User: What surface of shikimate kinase from Eubacteriales does this 63-residue minibinder cover?

Target: MNIADSIIKNKLKNVYFIWGSGKTTIANSLSKKYGFYVYSTDESRNRQIKLANPVDQPYMCRNFEKEYGVKSFWELPKEVIAEREVHFVAEMTPMMVAELIQLSSLHNVIICEGDIDYSAIAPVATNAVHLCNQSTSFDWFNRPDHENIRDTVAGRTDLNDEEKQRVIEHAYECVTPAESNIPDWVTELGIKNIIWNNHTSIDTTAFEVAEYFGFTK

Starting binder: SFFFFFFDDDDDDDDDDDFYNEDYIPFLTSLSKYLRFYISNNGFSDPDTPELEELIEEMEKLI

Structure prediction before any mutation:
Amino acid sequence: MNIADSIIKNKLKNVYFIWGSGKTTIANSLSKKYGFYVYSTDESRNRQIKLANPVDQPYMCRNFEKEYGVKSFWELPKEVIAEREVHFVAEMTPMMVAELIQLSSLHNVIICEGDIDYSAIAPVATNAVHLCNQSTSFDWFNRPDHENIRDTVAGRTDLNDEEKQRVIEHAYECVTPAESNIPDWVTELGIKNIIWNNHTSIDTTAFEVAEYFGFTK
Amino acid sequence: SFFFFFFDDDDDDDDDDDFYNEDYIPFLTSLSKYLRFYISNNGFSDPDTPELEELIEEMEKLI
């Protein structure tokens, strides 16, 4: 391991990454119980978009909806959504890591929840857990964190009911694999445990995460 | 490091070096630019600035 990797890894040693199904709810539960600082990648996305520039972050700056002549993100073709999100997250990841490096000296524990390019940071990220959901429940649409999907169909007078349903099904097909899959970088980091979150008990799942990270000792 | 894989490390090739491919160097390049931006805007008020400058120098050796 070179010197740069060693410095970054040391700066991130108190950062604990949670992704997958229910990540925000579990991170907030841990914060409430232990007083940990929560770094939300969704909130970071809102800040970093304002700092992005077309030379260094072209995907963060593109208006895909305008280019495709659609009114909302979830009306984009599935392959366009996937390409955009991969490059968007890759462009944003250095900005988030720079923030995490700065925050790491201010907090004993940081819970980082959400999207980051884990394959890029795998050499320097030590603590991560994947929350996996094998449930096929249709509560998916009504989850609190899917407001932007609900807003896409709510109040749209230009879409009939069949068109709204197609948008919902399209969004479901785009996001469901990400919640159920075990990303390759999880294995490469030596993370051997997946914590199953079928959304039956926040306290039980949060305790399993805390136990996995060693907070209950 | 290779002692942690101790007698089981034959010639399996899924170790950390596979992560240093086409994605890691661009990540370091962007990180070094963004850390320089941070230092320019906040550096004299941040006690970690010397360590961040060392980090940037070491990343630039890899880029």

Advisor: A mostly helical face. The binder's second helix lies across the target's Pro94, Val97, Ala98 and Ile101, reaching toward Ile121 and Pro123. Its third helix follows the target's N-terminal region, from Asn2 to Lys11. Every structure here, and every gain, loss or tie, is computed rather than measured.

User: Call the best design so far the template; each swap changes the binder. Asp23, in the second helix, grazes target Ser119 and Ala120. Does Asp23Arg leave predicted binding better or worse?

Advisor: Neither; predicted binding looks about equal, so the template stays. The pose shifts, and arginine forms a salt bridge with target Asp117 and a hydrogen bond to Ser119. These may barely repay the cost of taking polar groups out of water.

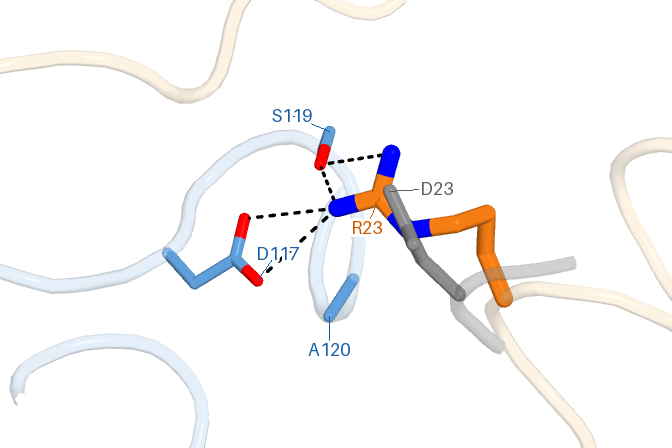
Asp23Arg beside target Asp117, Ser119 and Ala120, with the old side chain gray, the new one orange and target residues blue. Only one of the repeated predictions is pictured each time, with dashes for its possible hydrogen bonds; the text counts only contacts that most of the models share.

User: Leu31, in the same helix, rests against target Ile8, Val97, Ala98 and Ile101. Does Leu31Gln strengthen or weaken the modelled complex?

Advisor: It weakens it greatly in the prediction, leaving no reliable pose. Those neighbors are all nonpolar, so glutamine's amide would probably be buried without hydrogen-bond partners.

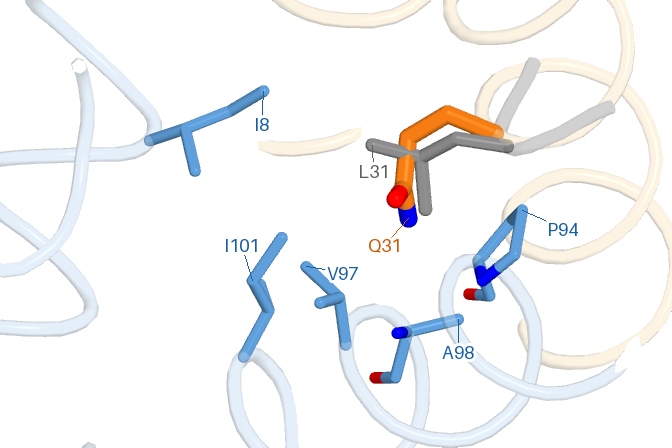
Leu31Gln among target Ile8, Pro94, Val97, Ala98 and Ile101.

User: Loop residue Phe19 contacts target Ala122, Pro123 and Glu188, while second-helix Phe27 covers Thr93, Pro94, Val97 and Ile121. I need a binder predicted to be at least as good as the template. Does Phe19Pro with Phe27Asp clear that bar?

Advisor: No, it is predicted to fall far short, with no dependable placement. Aspartate would put a charge on a greasy patch, and proline removes a ring while restricting the loop. Either could be responsible.

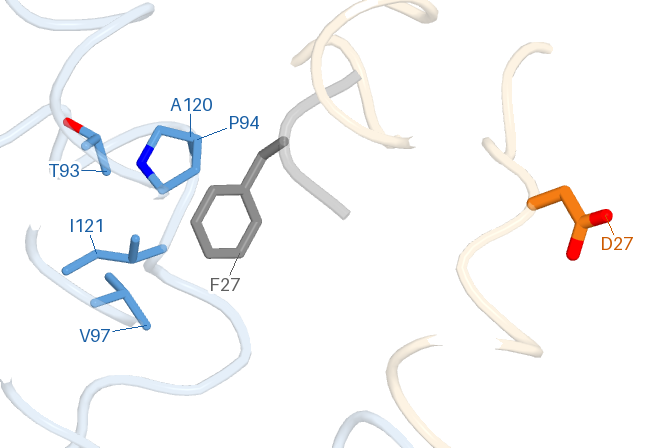
Phe27Asp, overlaid on the template's pose, near target Thr93, Pro94, Val97 and Ile121.

User: Phe7, in a loop, has no consistent target contact. Is the Phe7Leu variant expected to bind less well than the template?

Advisor: No, just as well by prediction, and the template is unchanged. Leucine finds no lasting partner either, which may explain the tie. Elsewhere, binder Phe44 meets target Gln102.

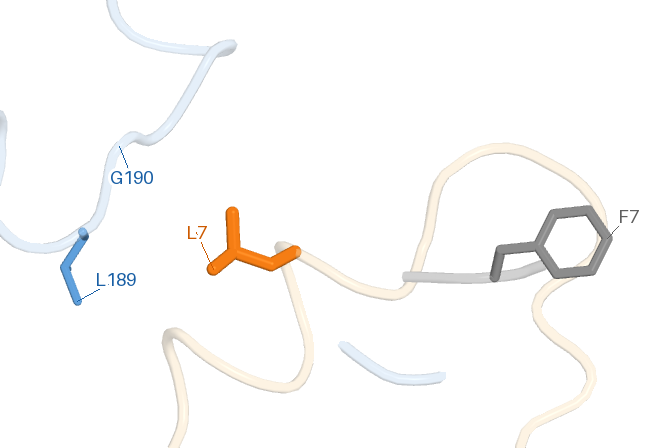
Phe7Leu near target Leu189 and Gly190, with the old binder overlaid on the new pose.

User: Asp46, early in the third helix, brushes target Gln102. Tell me whether Asp46Pro makes modelled binding better or worse.

Advisor: Neither; the prediction is about level, so we keep the template. Proline makes no stable contact. As the pose moves, binder Phe44 reaches target Gln102, and binder Asp48 loses its salt bridge to target Lys11. Helices often tolerate proline near their start, which may apply here.

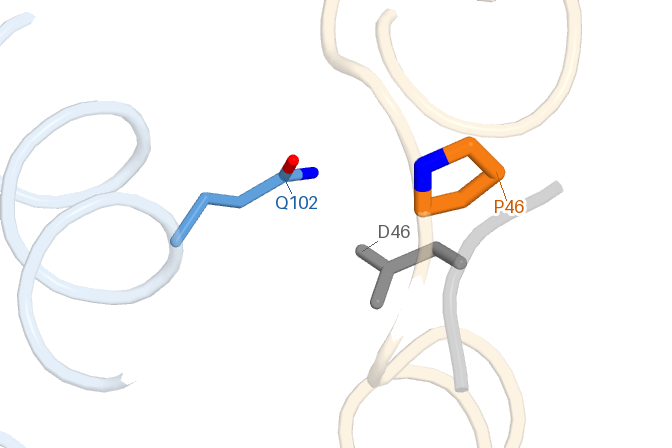
Asp46Pro beside target Gln102.

User: Further along, Glu51 lies against target Ile7 and forms a salt bridge with Lys11, and Glu58 rests on Ile3 and Ala4. Do Glu51Pro and Glu58Ile together strengthen or weaken the predicted complex?

Advisor: They weaken it sharply in the model, and no trustworthy pose emerges. Proline removes the charge and could kink the helix, though its effect cannot be separated from isoleucine's.

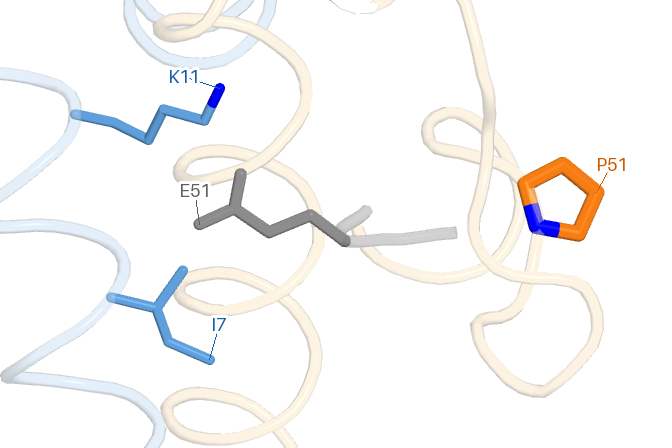
Glu51Pro, overlaid on the template's pose, near target Ile7 and Lys11.

User: Take Glu58 again, on target Ile3 and Ala4, along with Leu62, near the binder's end and touching target Asn2. Does Glu58Gln with Leu62Asp at least match the template's predicted binding?

Advisor: No, it falls short in the prediction. In a shifted pose, glutamine keeps the same neighbors and aspartate hydrogen-bonds to target Asn2. That exposed bond may be a poor trade for leucine's packing, but neither swap is tested alone.

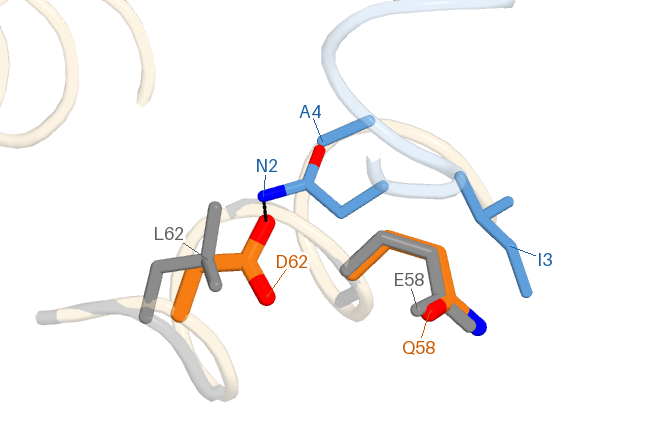
Glu58Gln and Leu62Asp beside target Asn2, Ile3 and Ala4.

User: Tyr34, in the second helix, leans on target Met95. Is the Tyr34Glu variant predicted to bind less well?

Advisor: No, it is predicted to bind better, and it becomes the template. The pose adjusts, and glutamate lies against both Pro94 and Met95 of the target. A slimmer side chain may let the helix settle while its charged tip stays in water, though the contacts alone do not establish why.

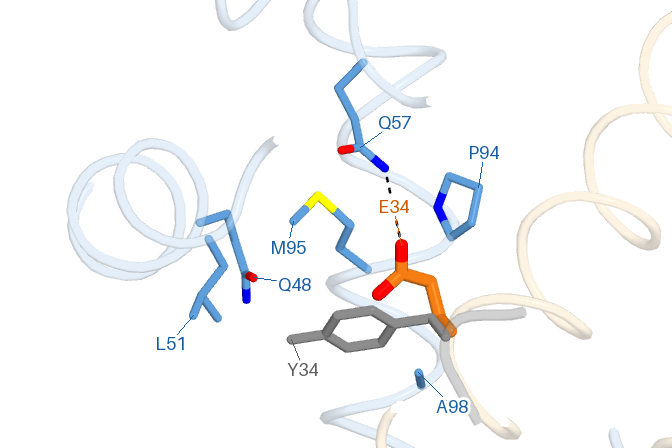
Tyr34Glu with target Gln57, Pro94, Met95 and Ala98.

User: Glu51 still pairs with target Lys11, and its neighbor Leu52 just reaches target Ile101. Do Glu51Asp and Leu52Ala leave predicted binding better or worse?

Advisor: Worse, by prediction, so both are dropped. Aspartate keeps the salt bridge, but alanine has no regular target contact. The pose shifts, bringing binder Tyr38 onto target Ala98 and Glu99, and binder Phe44 onto target Ile101. Lost nonpolar bulk or aspartate's poorer helix-forming tendency could outweigh those additions.

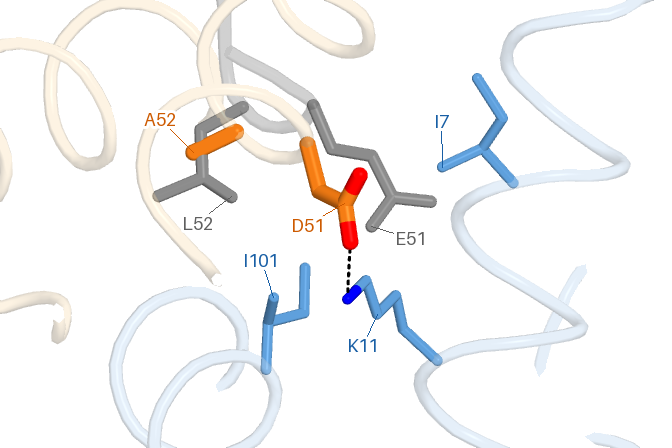
Glu51Asp and Leu52Ala near target Ile7, Lys11 and Ile101.

User: Tyr24, in the second helix, hydrogen-bonds to target Asp5 and sits against Pro123 and Val124. Does Tyr24Ile strengthen or weaken the modelled complex?

Advisor: It is predicted to weaken it greatly. The binder shifts, and isoleucine only skims target Asp5 and Ala120. Tyrosine probably suits this spot because its ring covers nonpolar surface while its hydroxyl reaches the acid.

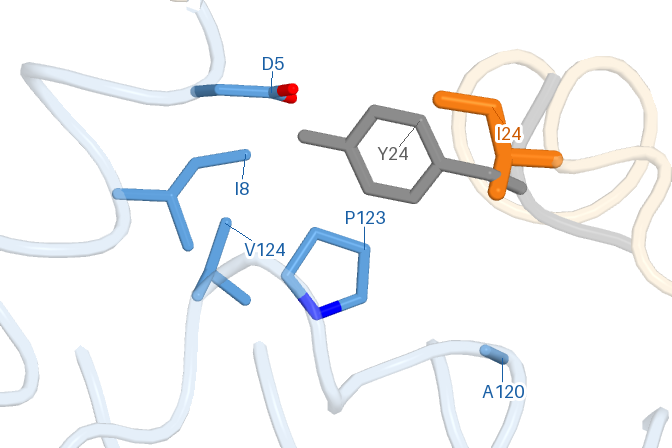
Tyr24Ile among target Asp5, Ile8, Ala120, Pro123 and Val124.

User: In the third helix, Asp48 forms a salt bridge with target Lys11, and Glu54 touches target Ile7. Does Asp48Glu with Glu54Gln meet the template's predicted standard?

Advisor: Yes, it matches it in the prediction, without replacing it. Both contacts survive a change in pose, and binder Glu51 also meets target Ile7. Keeping the acid at 48 and a similar shape at 54 likely preserves the fit.

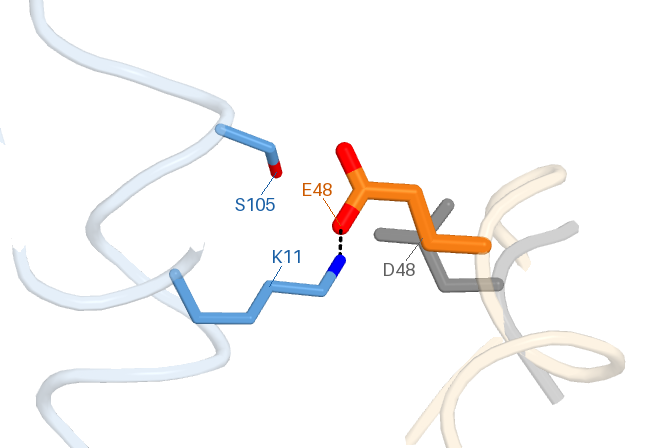
Asp48Glu near target Lys11 and Ser105.

User: Phe4, in the first helix, has no persistent target partner. Is the Phe4Tyr variant expected to bind less well?

Advisor: No, about as well in the model, and the template stands. Tyrosine also goes without a partner, so its hydroxyl seems to add little. The pose shifts, with binder Glu51 again reaching target Ile7.

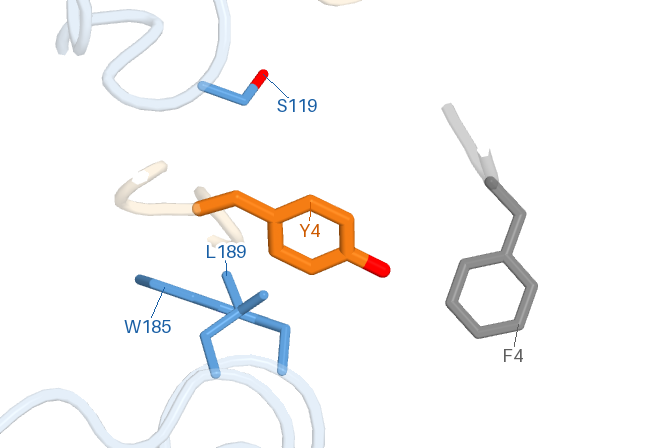
Phe4Tyr near target Ser119, Trp185 and Leu189, with the old binder overlaid on the new pose.

User: Back to Leu52, which lightly touches target Ile101. Does Leu52Ile alone make predicted binding better or worse?

Advisor: Better, by prediction, and this is the new template. Isoleucine only grazes target Lys11 and Ile101, but the pose changes. Binder Tyr38 gains target Ala98 and Glu99, and the backbone of binder Gly43 hydrogen-bonds to target Gln102, while binder Leu31 loses target Ile101. The benefit is probably indirect, with the different branching reseating the helices.

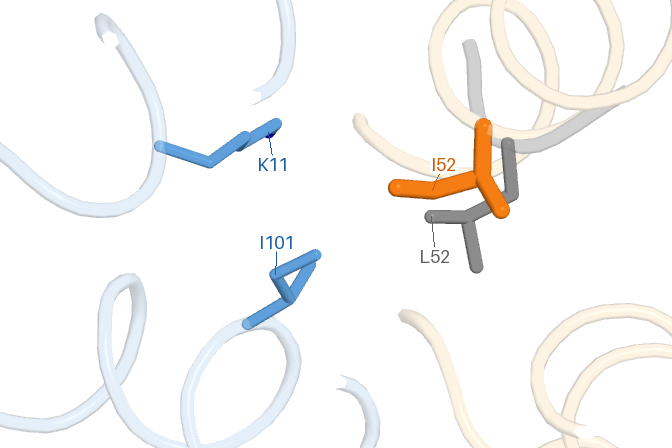
Leu52Ile beside target Lys11 and Ile101.

User: Ser30, in the second helix, rests on target Pro94, and Met59, in the third, brushes target Ala4 and Ile8. Do Ser30Gly and Met59Ile strengthen or weaken the modelled complex?

Advisor: They strengthen it in the prediction, and both enter the template. Glycine barely meets target Pro94, and isoleucine barely meets Ala4. In the shifted pose, binder Phe4 lands on target Trp19 and His130, and binder Phe6 on target Trp74. The light local contacts do not explain the gain, and neither swap can take sole credit.

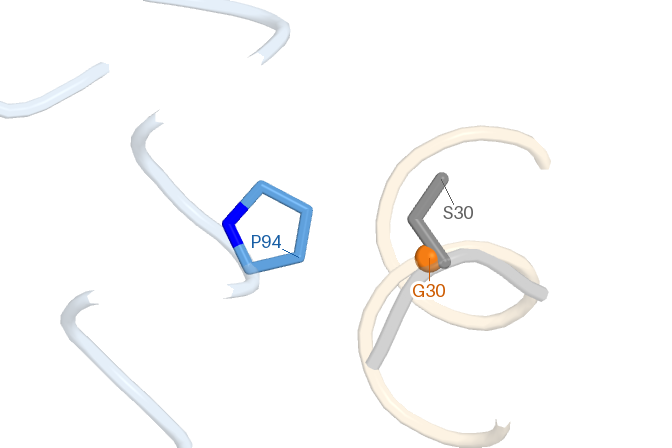
Ser30Gly beside target Pro94.

User: Loop residue Asp8 has no lasting contact with the target. Is the Asp8Leu variant predicted to be at least as good as the template?

Advisor: Yes, it is predicted to match it, so the template stays. Leucine also remains unengaged. Binder Phe2, Phe4 and Phe6 lose target Trp74, His130 and Ala82 respectively, which suggests those contacts contribute little.

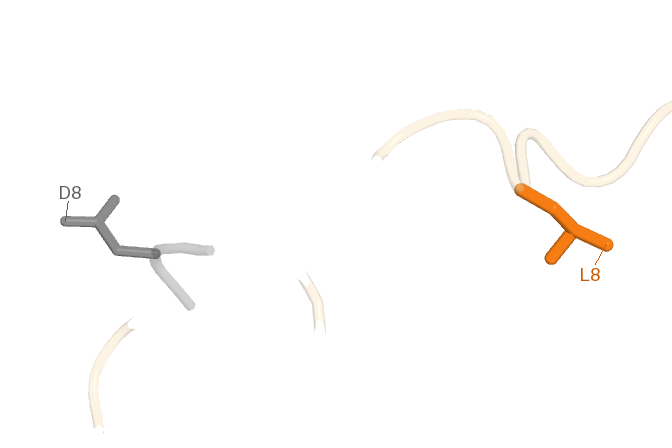
Asp8Leu, with the old binder overlaid on the new pose and no target residue close enough to draw.

User: Phe7 now lies against target Trp185. Is the Phe7Ile variant expected to bind less well?

Advisor: No, just as well in the model, and we retain the template. Isoleucine also rests on target Trp185, so a ring seems unnecessary there. The pose moves, separating binder Phe4 from target Trp19 and His130, and binder Phe6 from target Trp74.

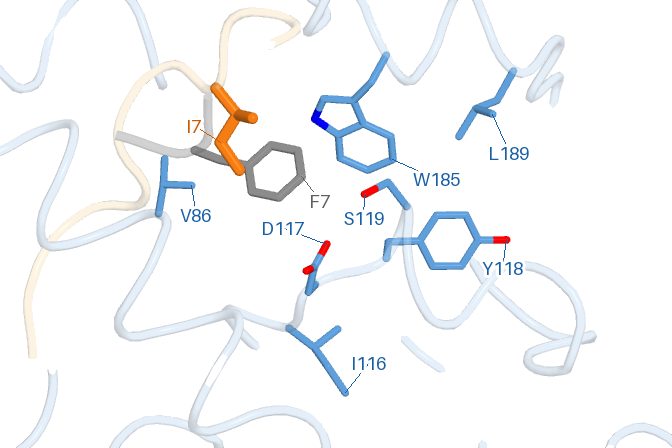
Phe7Ile near target Val86, Ile116, Tyr118, Trp185 and Leu189.

User: Ile52 sits just within reach of target Lys11 and Ile101. Does Ile52Arg leave predicted binding better or worse?

Advisor: Far worse, by prediction, with no credible pose. A long, positive side chain could repel target Lys11 or disrupt packing between the binder's helices. The earlier swaps here also fit a preference for medium-sized nonpolar residues.

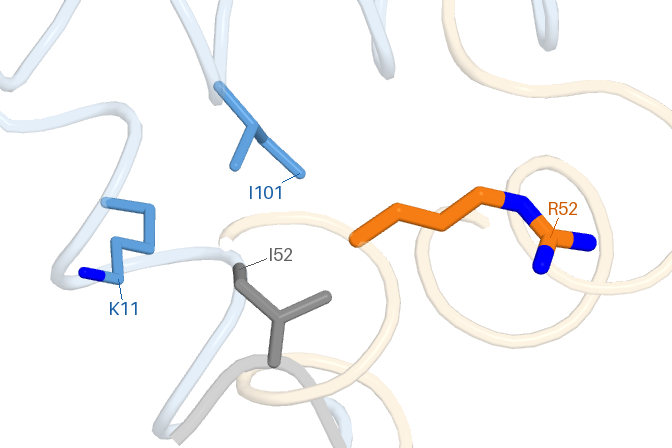
Ile52Arg, overlaid on the template's pose, near target Lys11 and Ile101.

User: Phe5, in the first helix, contacts target Val175 and Glu179, while loop residue Asp11 has no regular partner. Do Phe5Gln and Asp11His strengthen or weaken the modelled complex?

Advisor: They do neither in the prediction, so the template holds. Neither new residue keeps a target contact, and the shifted pose again costs binder Phe4 and Phe6 their contacts with target Trp19, His130 and Trp74. This end of the binder appears loosely placed.

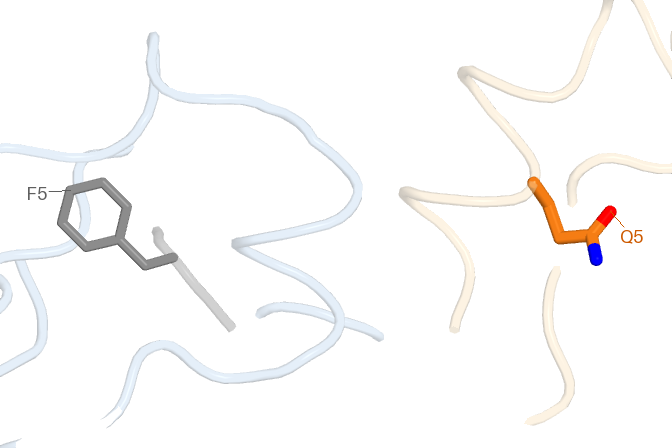
Phe5Gln, with the old binder overlaid on the new pose and no target residue close enough to draw.

User: Which design comes out best, and what does this target want?

Advisor: The template carrying Ser30Gly, Tyr34Glu, Leu52Ile and Met59Ile is predicted to bind far better than the start, with a confidently modelled interface.

Final binder: SFFFFFFDDDDDDDDDDDFYNEDYIPFLTGLSKELRFYISNNGFSDPDTPEIEELIEEIEKLI

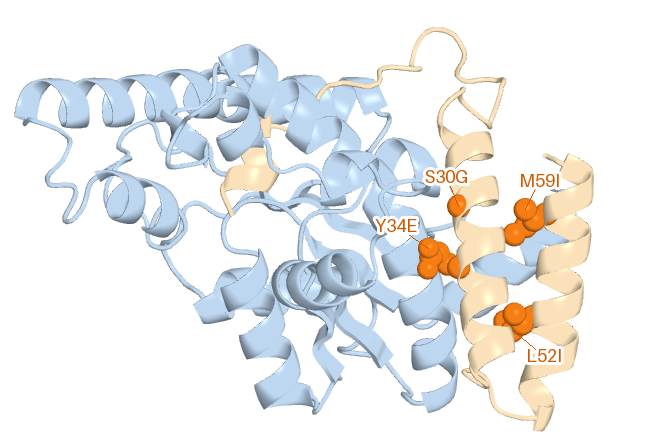
The whole final complex, with the target pale blue, the binder pale orange and side chains that differ from the start as orange spheres.

The predictions favor a nonpolar center: binder Leu31 against target Ile8, Val97, Ala98 and Ile101, with binder Tyr24 offering a ring to target Pro123 and a hydroxyl to Asp5. Binder Phe27 on target Pro94 and Ile121, and Leu55 on target Ile7 and Ile8, extend that center, though neither is tested alone.

Around it, they favor glutamate over tyrosine at binder position 34, isoleucine at 52, and Gly30 with Ile59 as a pair. Acids at 48 and 51 suit target Lys11, although the salt bridge from 48 appears dispensable, as do the contacts of the binder's N-terminal phenylalanines that come and go between rounds.

The predictions argue against polar side chains in the center, isoleucine in place of Tyr24, arginine at 52 and, less certainly, proline within the third helix at 51.